# Antibody Fv variants against a CRM domain-containing protein

The target is a CRM domain-containing protein from Gammaproteobacteria.

Target sequence: MQLAEKQKPSEKQKKYLRSLAHGRDPVVLLGARSTGDSGLSAAAVAEMEVALKAHELVKVRARVGSRDERNAMFASLAERTGSTLVQRIGNVGVFYRPHRDKPRIILPAE

Starting Fv, numbered sequentially along each chain: VH: QVQLQESGPGLVKPSQTLSLTCSFSGFSFSTLVVIVGWIRQPSGKGLEWLAHIDTFDDKYYNPSLKSRLTISKDTSKNQVSLKITSVTAADTAVYFCAHSRGFIGGFDYWGQGTLVTVSS VL: DIQMTQSTSSLSASVGDRVTITCRASQSISDALNWYQQKPGKAVKLLIYYADQLLSGVPSRFSGSGSGTDYTLTISSLQQEDFATYFCQQYSNTLRTFGQGTKLEIK

Co-folded model of the target and the binder:
């Protein structure tokens, strides 16, 4: 049983996460090199896993491409890492995955 | 292996522009999000972040010094440069450049530093 | 601007002691805090990022803790090579702010 439903933030909680992310640097680049479907490389996924384990809330920038390609890359990244896309602005996506046992980011009440 | 080395003028007269260059190897701005930053330390004092530049050519400056600072990179030469205008004795310090993997938010590899003295 | 304060500028201790160094932010930084070690004649070394994540190669006697505005670096059993100056640094925004440093000296 996946814990994805326990990890889905409410709209109030997403607003809080977006405010936290506003000041953060992008830490993952998508589309630099790709050998897989949707243009998402194994190296990019591995980098994202390290970032999510460290920070729970991670800002990602996609290399320029069509809107559809970028959205597919973001969707694939969320699926492959079990994270939630909480914001998308242009070529930037913000992803959230809380630690299973002890979340570092304390979300406001729903 | 990540290495960075600073070069600078050693001695600069007041009111002049201080130009610093960071030459690096063991990483590039092309495939991962990396940051190169400048930090200085006056003798016997703490560390002061000055500026950094990232893979996307986004530039960030210490607000108290922003009007005097310019950071840039030359990816073909593996160099990052910092200029500080209108220097005074308060700008005398050891200047470091340093590398960061973006997700760390901190500087994991540092150069040895270069001393710059501002004196008439 | 976020200010980082290390209230103790120097601290004396003996080999084998448990040492704590504190750092306080002027506002919540949500664990976006790093710890550094600086020794004369050596490169500055990052020890801990994101408040409690030890970098590879850093001895396990070093640990970080804290939340919100209050953070600590702990050395569980001080070794001869641990005498140095320690800095905290925040990265909760696009700026980087260092604390003033805490010099750990031989008692």
């Amino acid at each position: 049983m996946q814990l994805a439903e326990k990890q889905k933030p409410s709209e109030k909680q997403k607003k809080y996460l977006r405010s936290l992310a506003h000041g953060r640097d992008p830490v993952v680049l998508l589309g630099a090199r790709s050998t897989g479907d949707s243009g998402l490389s194994a190296a990019a996924v591995a980098e994202m896993e390290v970032a999510l384990k460290a920070h729970e809330l991670v800002k990602v920038r996609a290399r320029v491409g069509s809107r559809d390609e970028r959205n597919a890359m973001f969707a694939s990244l969320a699926e492959r890492t079990g994270s939630t896309l909480v914001q998308r602005i242009g070529n930037v996506g913000v992803f959230y995955r809380p630690h299973r046992d002890k979340p570092r980011i304390i979300l406001p009440a729903e | 292996q990540v290495q960075l080395q600073e070069s600078g003028p050693g001695l600069v007269k007041p009111s002049q522009t201080l130009s610093l260059t960071c030459s690096f190897s063991g990483f590039s701005f092309s495939t991962l999000v990396v940051i190169v930053g400048w930090i200085r330390q006056p003798s016997g004092k703490g560390l002061e972040w000055l500026a950094h530049i990232d893979t996307f050519d986004d530039k960030y400056y210490n607000p108290s010094l922003k009007s005097r600072l310019t950071i840039s990179k030359d990816t073909s030469k593996n160099q990052v440069s910092l200029k500080i205008t209108s220097v005074t004795a308060a700008d005398t310090a050891v200047y470091f450049c340093a590398h960061s993997r973006g997700f760390i938010g901190g500087f994991d590899y540092w150069g040895q530093g270069t001393l710059v003295t501002v004196s008439s | 601007d976020i200010q980082m304060t290390q209230s103790t500028s120097s601290l004396s201790a003996s080999v084998g002691d448990r040492v704590t160094i504190t750092c306080r932010a002027s506002q919540s930084i949500s664990d976006a805090l790093n710890w550094y070690q600086q020794k004369p004649g050596k490169a500055v070394k990052l020890l801990i990022y994101y408040a409690d994540q030890l970098l590879s190669g850093v001895p396990s006697r070093f640990s970080g803790s804290g939340s919100g505005t209050d953070y600590t670096l702990t050395i569980s059993s001080l070794q001869q090579e641990d005498f140095a100056t320690y800095f905290c640094q925040q990265y909760s925004n696009t700026l980087r702010t260092f604390g003033q440093g805490t010099k750990l000296e031989i008692k």

Every structure and outcome here comes from prediction, and none has been measured.

## 1. Heavy V33I

The starting Fv is the first template. Its heavy Val33, in CDR-H1, rests against target Val27, Val28 and Leu29, and this swap lengthens it by one carbon.

The swap is predicted to be very harmful. The candidate has no reliable placement on the target, so its contacts cannot be read. Valine probably fills this hydrophobic spot closely, leaving little room for more.

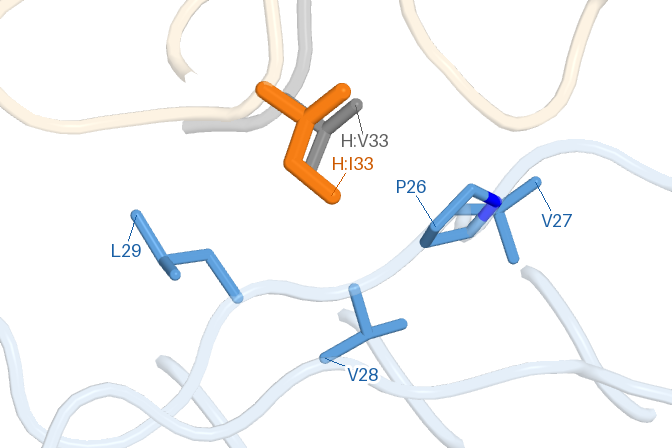
Heavy V33I beside target Pro26, Val27, Val28 and Leu29, with the old side chain gray, the new one orange and the target residues blue. Dashes in these pictures mark polar contacts in a single prediction; the text goes by what most predictions agree on, which may be fewer bonds.

## 2. Heavy I35L/light Y50F

Heavy Ile35 only grazes target Asp25. Light Tyr50, in CDR-L2, lies against target Ala54, His55 and Arg104, hydrogen bonds to the His55 backbone, and bonds to Arg104 through its own backbone.

Together the swaps are predicted to be strongly harmful, and no dependable complex emerges. Losing the tyrosine hydroxyl may cost the bond to target His55, but the leucine could also disturb CDR-H1, and the two effects cannot be separated.

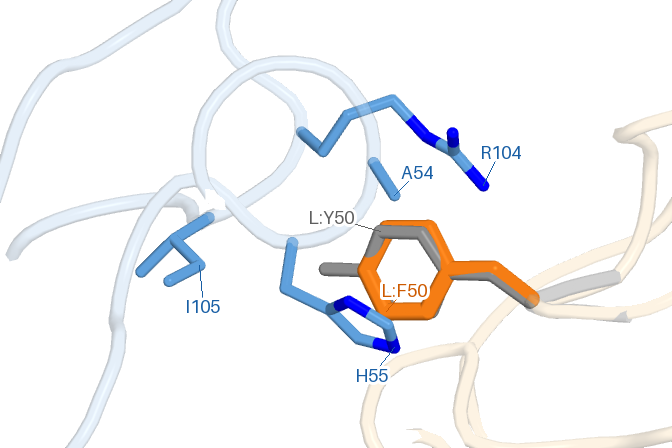
Light Y50F, overlaid on the template's pose, with target Ala54, His55, Arg104 and Ile105.

## 3. Light Y50L

This candidate changes light Tyr50 alone, replacing the ring and hydroxyl that sit by target Ala54, His55 and Arg104 with a branched aliphatic group.

The predicted harm is large, and the binding geometry becomes uncertain. Leucine offers neither a flat face nor a side-chain hydrogen bond, which suggests that hydrophobicity alone is insufficient here.

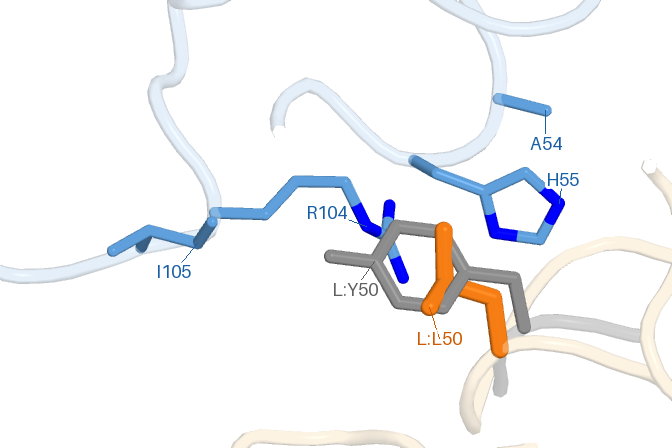
Light Y50L near target Ala54, His55, Arg104 and Ile105.

## 4. Heavy D58I/F103L

Heavy Asp58, in CDR-H2, forms a salt bridge with target Arg61. Heavy Phe103, in CDR-H3, contacts target Val27, Val50 and Ala51, while its backbone hydrogen bonds to target His55.

This pair is predicted to be very harmful, with no trustworthy pose. Isoleucine cannot balance the arginine's charge, so the missing salt bridge is a plausible cause, though neither swap is tested alone.

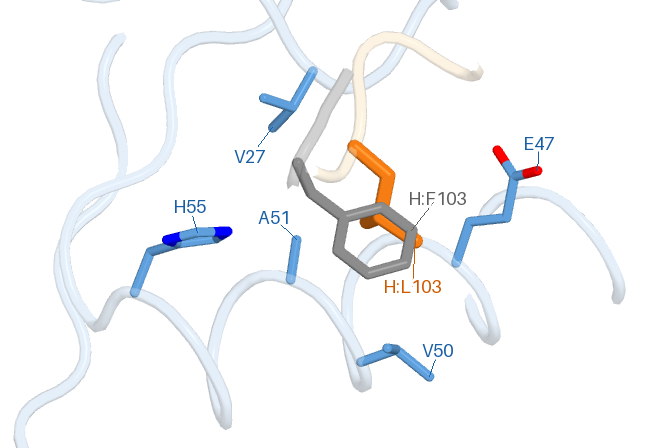
Heavy F103L among target Val27, Glu47, Val50, Ala51 and His55.

## 5. Light Y49I

Light Tyr49 is a framework residue just before CDR-L2, in faint contact with target Ala54.

Isoleucine here is predicted to be severely harmful, leaving the Fv without a clear docking position. So small a contact does not explain the loss. The ring may instead support neighboring binder residues, including light Tyr50.

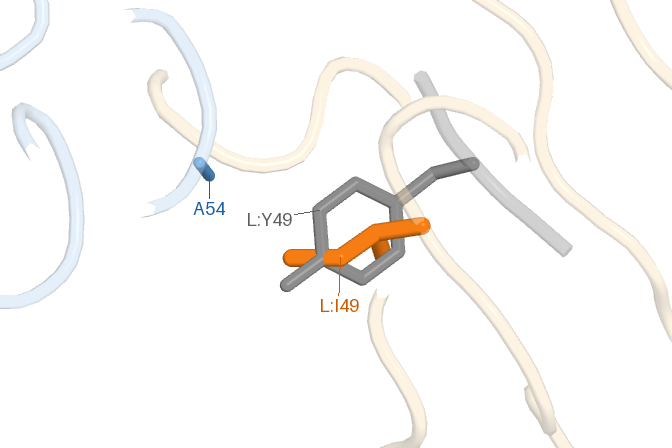
Light Y49I next to target Ala54.

## 6. Light N93T

Light Asn93, in CDR-L3, brushes target Gly23. Threonine is also polar but branches closer to the backbone.

The prediction is that the swap is harmful, though less so than the preceding ones. No convincing pose is found. The contacts give little explanation, but asparagine may favor a loop shape that other residues adopt less easily.

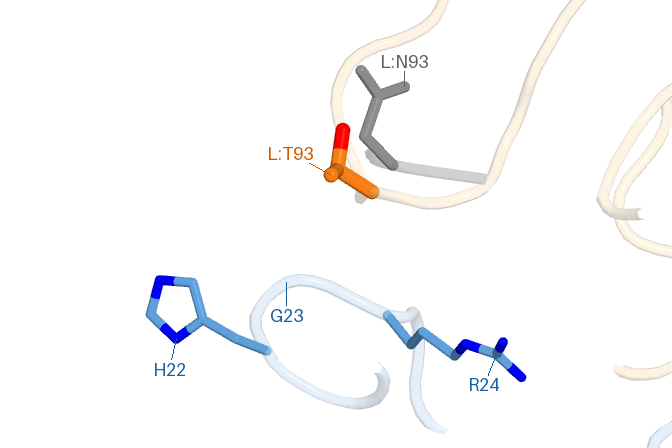
Light N93T with target His22, Gly23 and Arg24.

## 7. Heavy F56L

The ring of heavy Phe56, in CDR-H2, nestles against target Pro26, Leu29 and Arg61. Leucine is a smaller, nonaromatic hydrophobe.

The change is predicted to be highly harmful, and the complex is no longer well defined. Aromatic faces pack well against proline and arginine, and leucine probably cannot cover the same patch.

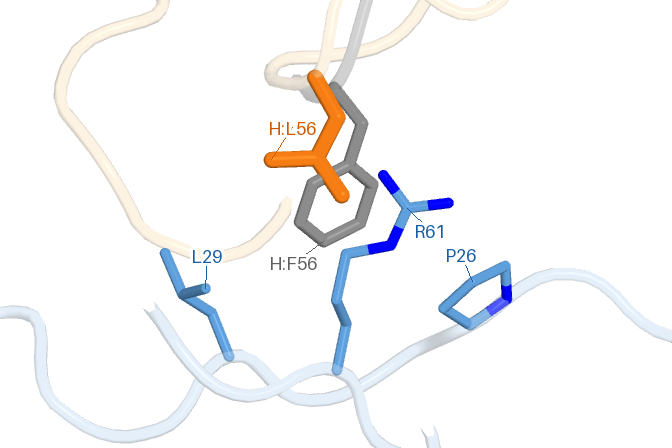
Heavy F56L, superimposed on the template's pose, with target Pro26, Leu29 and Arg61.

## 8. Light N93H

Light Asn93, with its glancing contact to target Gly23, now becomes the bulkier histidine.

This swap is predicted to be very harmful and yields no reliable pose. Two quite different replacements both fare worse than asparagine, which fits a role in shaping CDR-L3 without proving one.

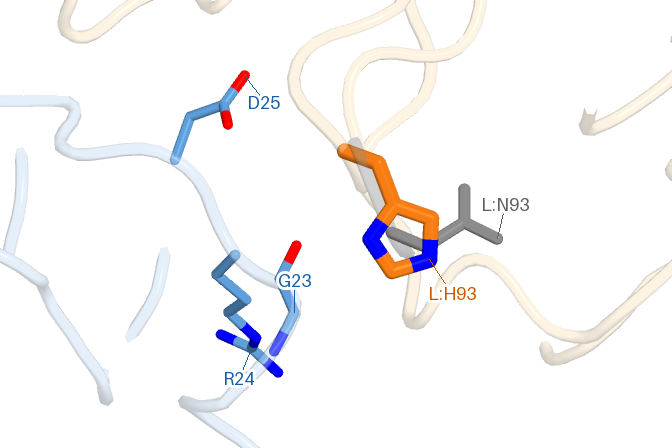
Light N93H alongside target Gly23, Arg24 and Asp25.

## 9. Light T94H

Light Thr94, the next residue in CDR-L3, meets target Gly23 through a hydrogen bond between their backbones.

Histidine is predicted to be helpful, and this candidate becomes the template. Light His94 keeps the backbone bond, packs against target Gly23 and Arg24, and hydrogen bonds to target Asp25 and the backbone of target His22. Elsewhere, light Tyr50 gains a hydrogen bond to target Arg24, while light Tyr91 loses one to target His55. The imidazole likely reaches polar partners at this helix end and loop that threonine is too short to engage.

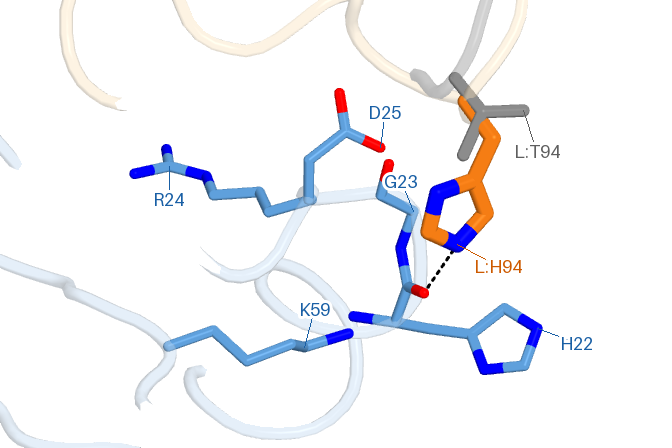
Light T94H with target His22, Gly23, Arg24, Asp25 and Lys59.

## 10. Heavy T31Q/light S92E

Both positions are marginal contacts: heavy Thr31 skims target Leu29 and Arg33, and light Ser92 skims target Gly23 and Arg24.

The combination is predicted to be strongly harmful, with no settled binding mode. Glutamate might seem a natural partner for target Arg24, but either longer side chain could crowd the interface or distort its loop. Which swap is responsible remains open.

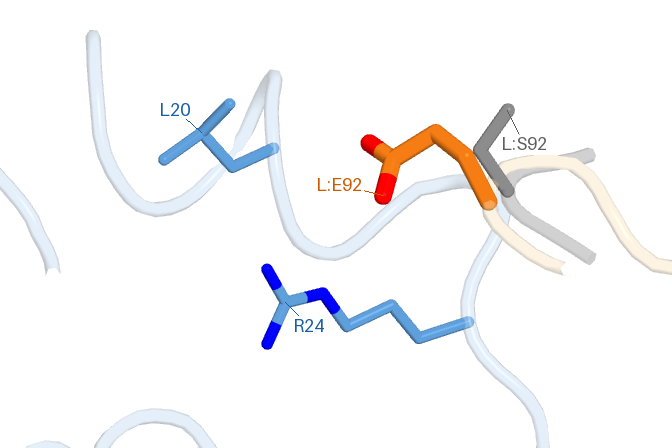
Light S92E near target Leu20 and Arg24.

## 11. Heavy V33F

Heavy Val33 still sits on target Val27, Val28 and Leu29, and this candidate puts an aromatic ring there.

Phenylalanine is predicted to be very harmful, and the Fv cannot be placed with confidence. Both a small and a large increase in bulk fare badly, pointing to a tight fit against the target strand.

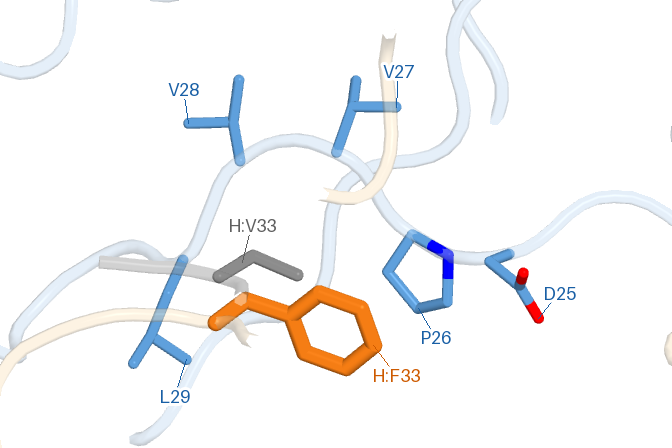
Heavy V33F beside the target stretch from Asp25 to Leu29.

## 12. Light S30F

Light Ser30, in CDR-L1, scarcely reaches target Leu20 and Arg24. The swap trades its small polar group for a large nonpolar one.

It is predicted to be helpful and joins light T94H in the template. Light Phe30 packs against target Leu20, although light Tyr50 loses its hydrogen bond to target Arg24. The gain probably comes from covering a hydrophobic side chain on the target helix that serine leaves exposed.

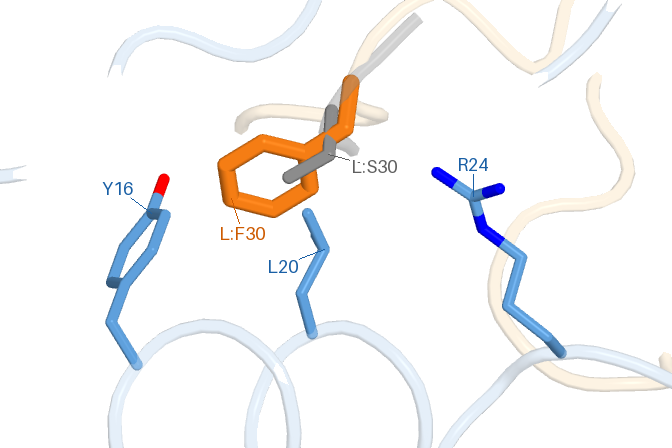
Light S30F with target Tyr16, Leu20 and Arg24.

## 13. Light Q53R

Light Gln53, in CDR-L2, makes only passing contact with target Arg104. Arginine adds length and a positive charge.

The swap is predicted to be harmless but brings no clear gain, so the template stays. Light Arg53 hydrogen bonds to the backbones of target Lys53 and Ala54, yet its charge lies close to target Arg104. The new bonds may be offset by repulsion or by the cost of immobilizing a flexible side chain.

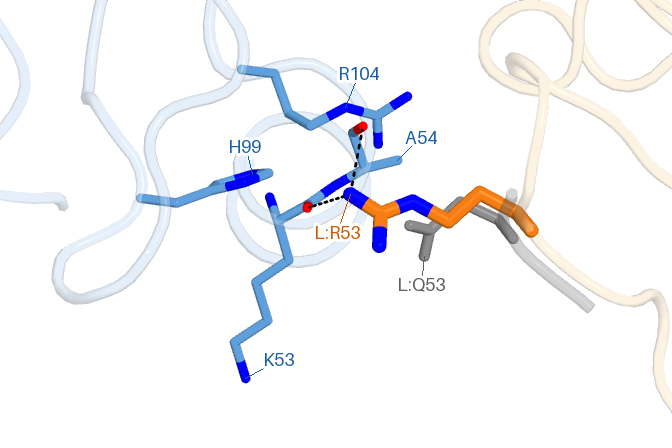
Light Q53R among target Lys53, Ala54, His99 and Arg104.

## 14. Light F30Y

This swap adds a hydroxyl to light Phe30, the ring that covers target Leu20.

Tyrosine is predicted to be harmless, about level with phenylalanine, which remains in the template. The packing on target Leu20 persists, and light Tyr50 regains its bond to target Arg24. The shared ring appears to be what counts.

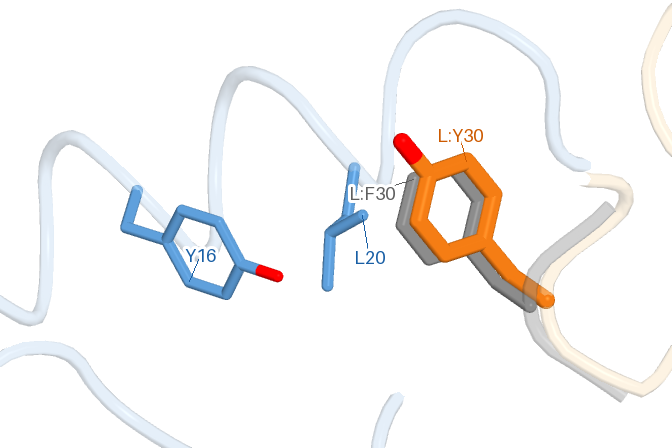
Light F30Y beside target Tyr16 and Leu20.

## 15. Heavy F103A/light D52E

In the current template, heavy Phe103 touches target Val27, Glu47, Val50 and Ala51, with a backbone hydrogen bond to target His55. Light Asp52, in CDR-L2, forms a salt bridge with target Arg104.

The pair is predicted to be helpful, and both swaps enter the template. Heavy Ala103 still contacts target Glu47, Val50 and Ala51 but gives up Val27 and the His55 bond, while heavy Leu32 now meets target Glu47. Light Glu52 keeps the salt bridge and also lies along target Arg104, which gains a hydrogen bond from the backbone of light Gly66. Light Tyr50 loses its packing and backbone bond with target Arg104 and gains a bond to target Arg24.

Alanine may let the heavy chain settle closer to the target helix, and glutamate's reach may hold the arginine better. Neither can be credited individually.

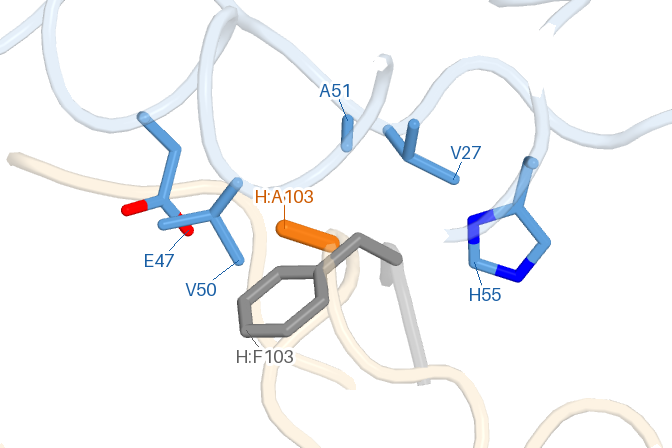
Heavy F103A with target Val27, Glu47, Val50, Ala51 and His55.

## 16. Light D31G

Light Asp31, in CDR-L1, also forms a salt bridge with target Arg104. Glycine removes the side chain altogether.

The removal is predicted to be harmless, with no real advantage, and the template keeps aspartate. Light Gly31 hardly reaches target Arg104. Heavy His52 gains a hydrogen bond to target Asp25, the heavy Gly102 backbone gains one to target His55, and light Phe30 meets target Ile105. Meanwhile, light Tyr50 and Tyr91 lose their bonds to target Arg24 and His55, respectively, and light Glu52 loses its packing on target Arg104. These shifts may cancel, with the remaining salt bridge enough to satisfy the arginine.

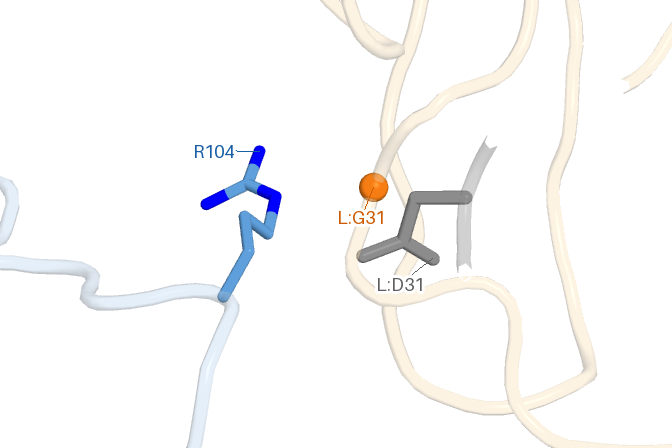
Light D31G next to target Arg104.

## 17. Light Q53R

This swap recurs on a template that now carries heavy Ala103 and light Glu52. Here light Gln53 lightly touches target Lys53 and Ala54.

Once more arginine is predicted to be harmless without being helpful, and it is not carried forward. It hydrogen bonds to target His99 and the backbone of target Lys53, with no close approach to target Arg104 noted. Repulsion alone therefore seems an incomplete explanation, and bonds at this rim may simply be worth little in competition with water.

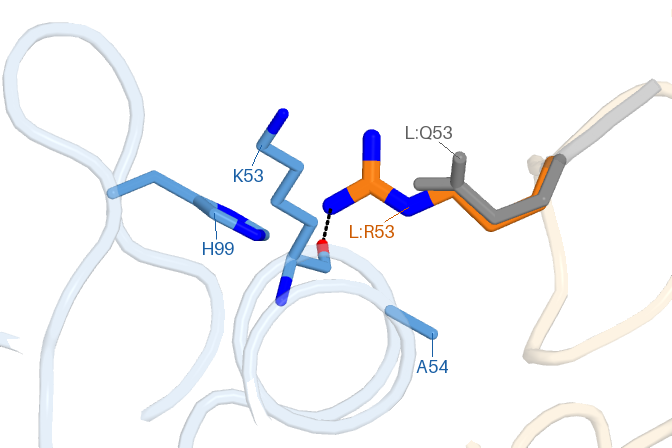
Light Q53R with target Lys53, Ala54 and His99.

## 18. Heavy R101Y

Heavy Arg101, in CDR-H3, forms a salt bridge with Glu47 on the target helix. Tyrosine is also large but uncharged.

The swap is predicted to be very harmful. Heavy Tyr101 finds no consistent partner on the target, and light Tyr50 loses its bond to target Arg24. The charge pair seems important, and a phenol ring apparently cannot stand in for it.

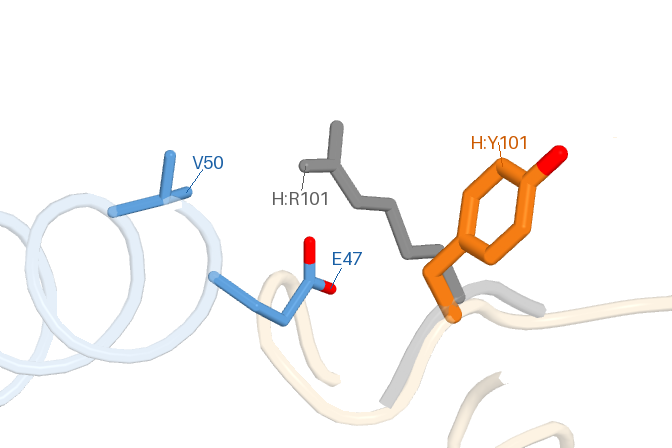
Heavy R101Y near target Glu47 and Val50.

## The resulting design and what the target favors

The best design is candidate 15, which carries heavy F103A and light S30F/D52E/T94H. It is predicted to be far better than the starting Fv, and its interface is modelled with moderate confidence.

Final Fv: VH: QVQLQESGPGLVKPSQTLSLTCSFSGFSFSTLVVIVGWIRQPSGKGLEWLAHIDTFDDKYYNPSLKSRLTISKDTSKNQVSLKITSVTAADTAVYFCAHSRGAIGGFDYWGQGTLVTVSS VL: DIQMTQSTSSLSASVGDRVTITCRASQSIFDALNWYQQKPGKAVKLLIYYAEQLLSGVPSRFSGSGSGTDYTLTISSLQQEDFATYFCQQYSNHLRTFGQGTKLEIK

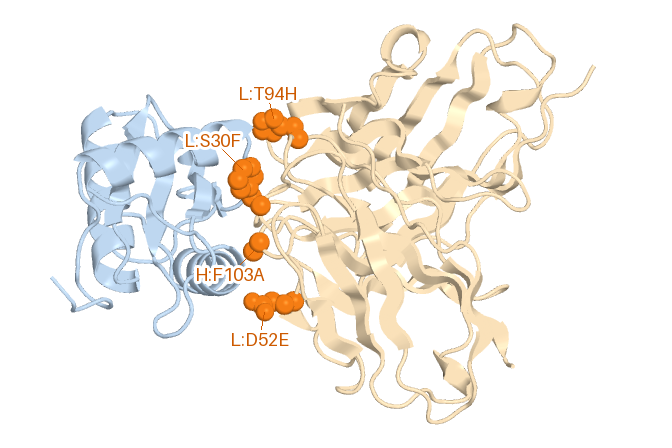
The whole final complex, with the target pale blue, the binder pale orange and the side chains that differ from the start as orange spheres.

On the heavy chain, the predictions favor closely fitted hydrophobic residues over target Pro26 to Leu29: a small valine at position 33 and an aromatic ring at 56. They also favor a positive charge at heavy 101, facing target Glu47. Heavy Asp58, opposite target Arg61, looks worth keeping, and alanine can serve at heavy 103, though both readings rest on paired swaps.

On the light chain, they favor phenylalanine or tyrosine at position 30 over target Leu20, tyrosine at 50 against target Ala54 and His55, and histidine at 94 along target Gly23 to Asp25. Light Arg96 pairs with target Asp25 but is never varied. Target Arg104 is met by an acid at light 52, glutamate in the best design, and with that in place light Asp31 appears dispensable.

The predictions argue against enlarging heavy Val33, replacing the rings of heavy Phe56 or light Tyr49 and Tyr50 with aliphatic groups, and trading away the charge of heavy Arg101. Extra hydrogen bonds from light 53 bring no expected benefit. Slight contact with the target is a poor guide to whether a position is free to change: light Ser30 leaves room for a predicted gain, whereas light Tyr49 and Asn93 fare best as they are.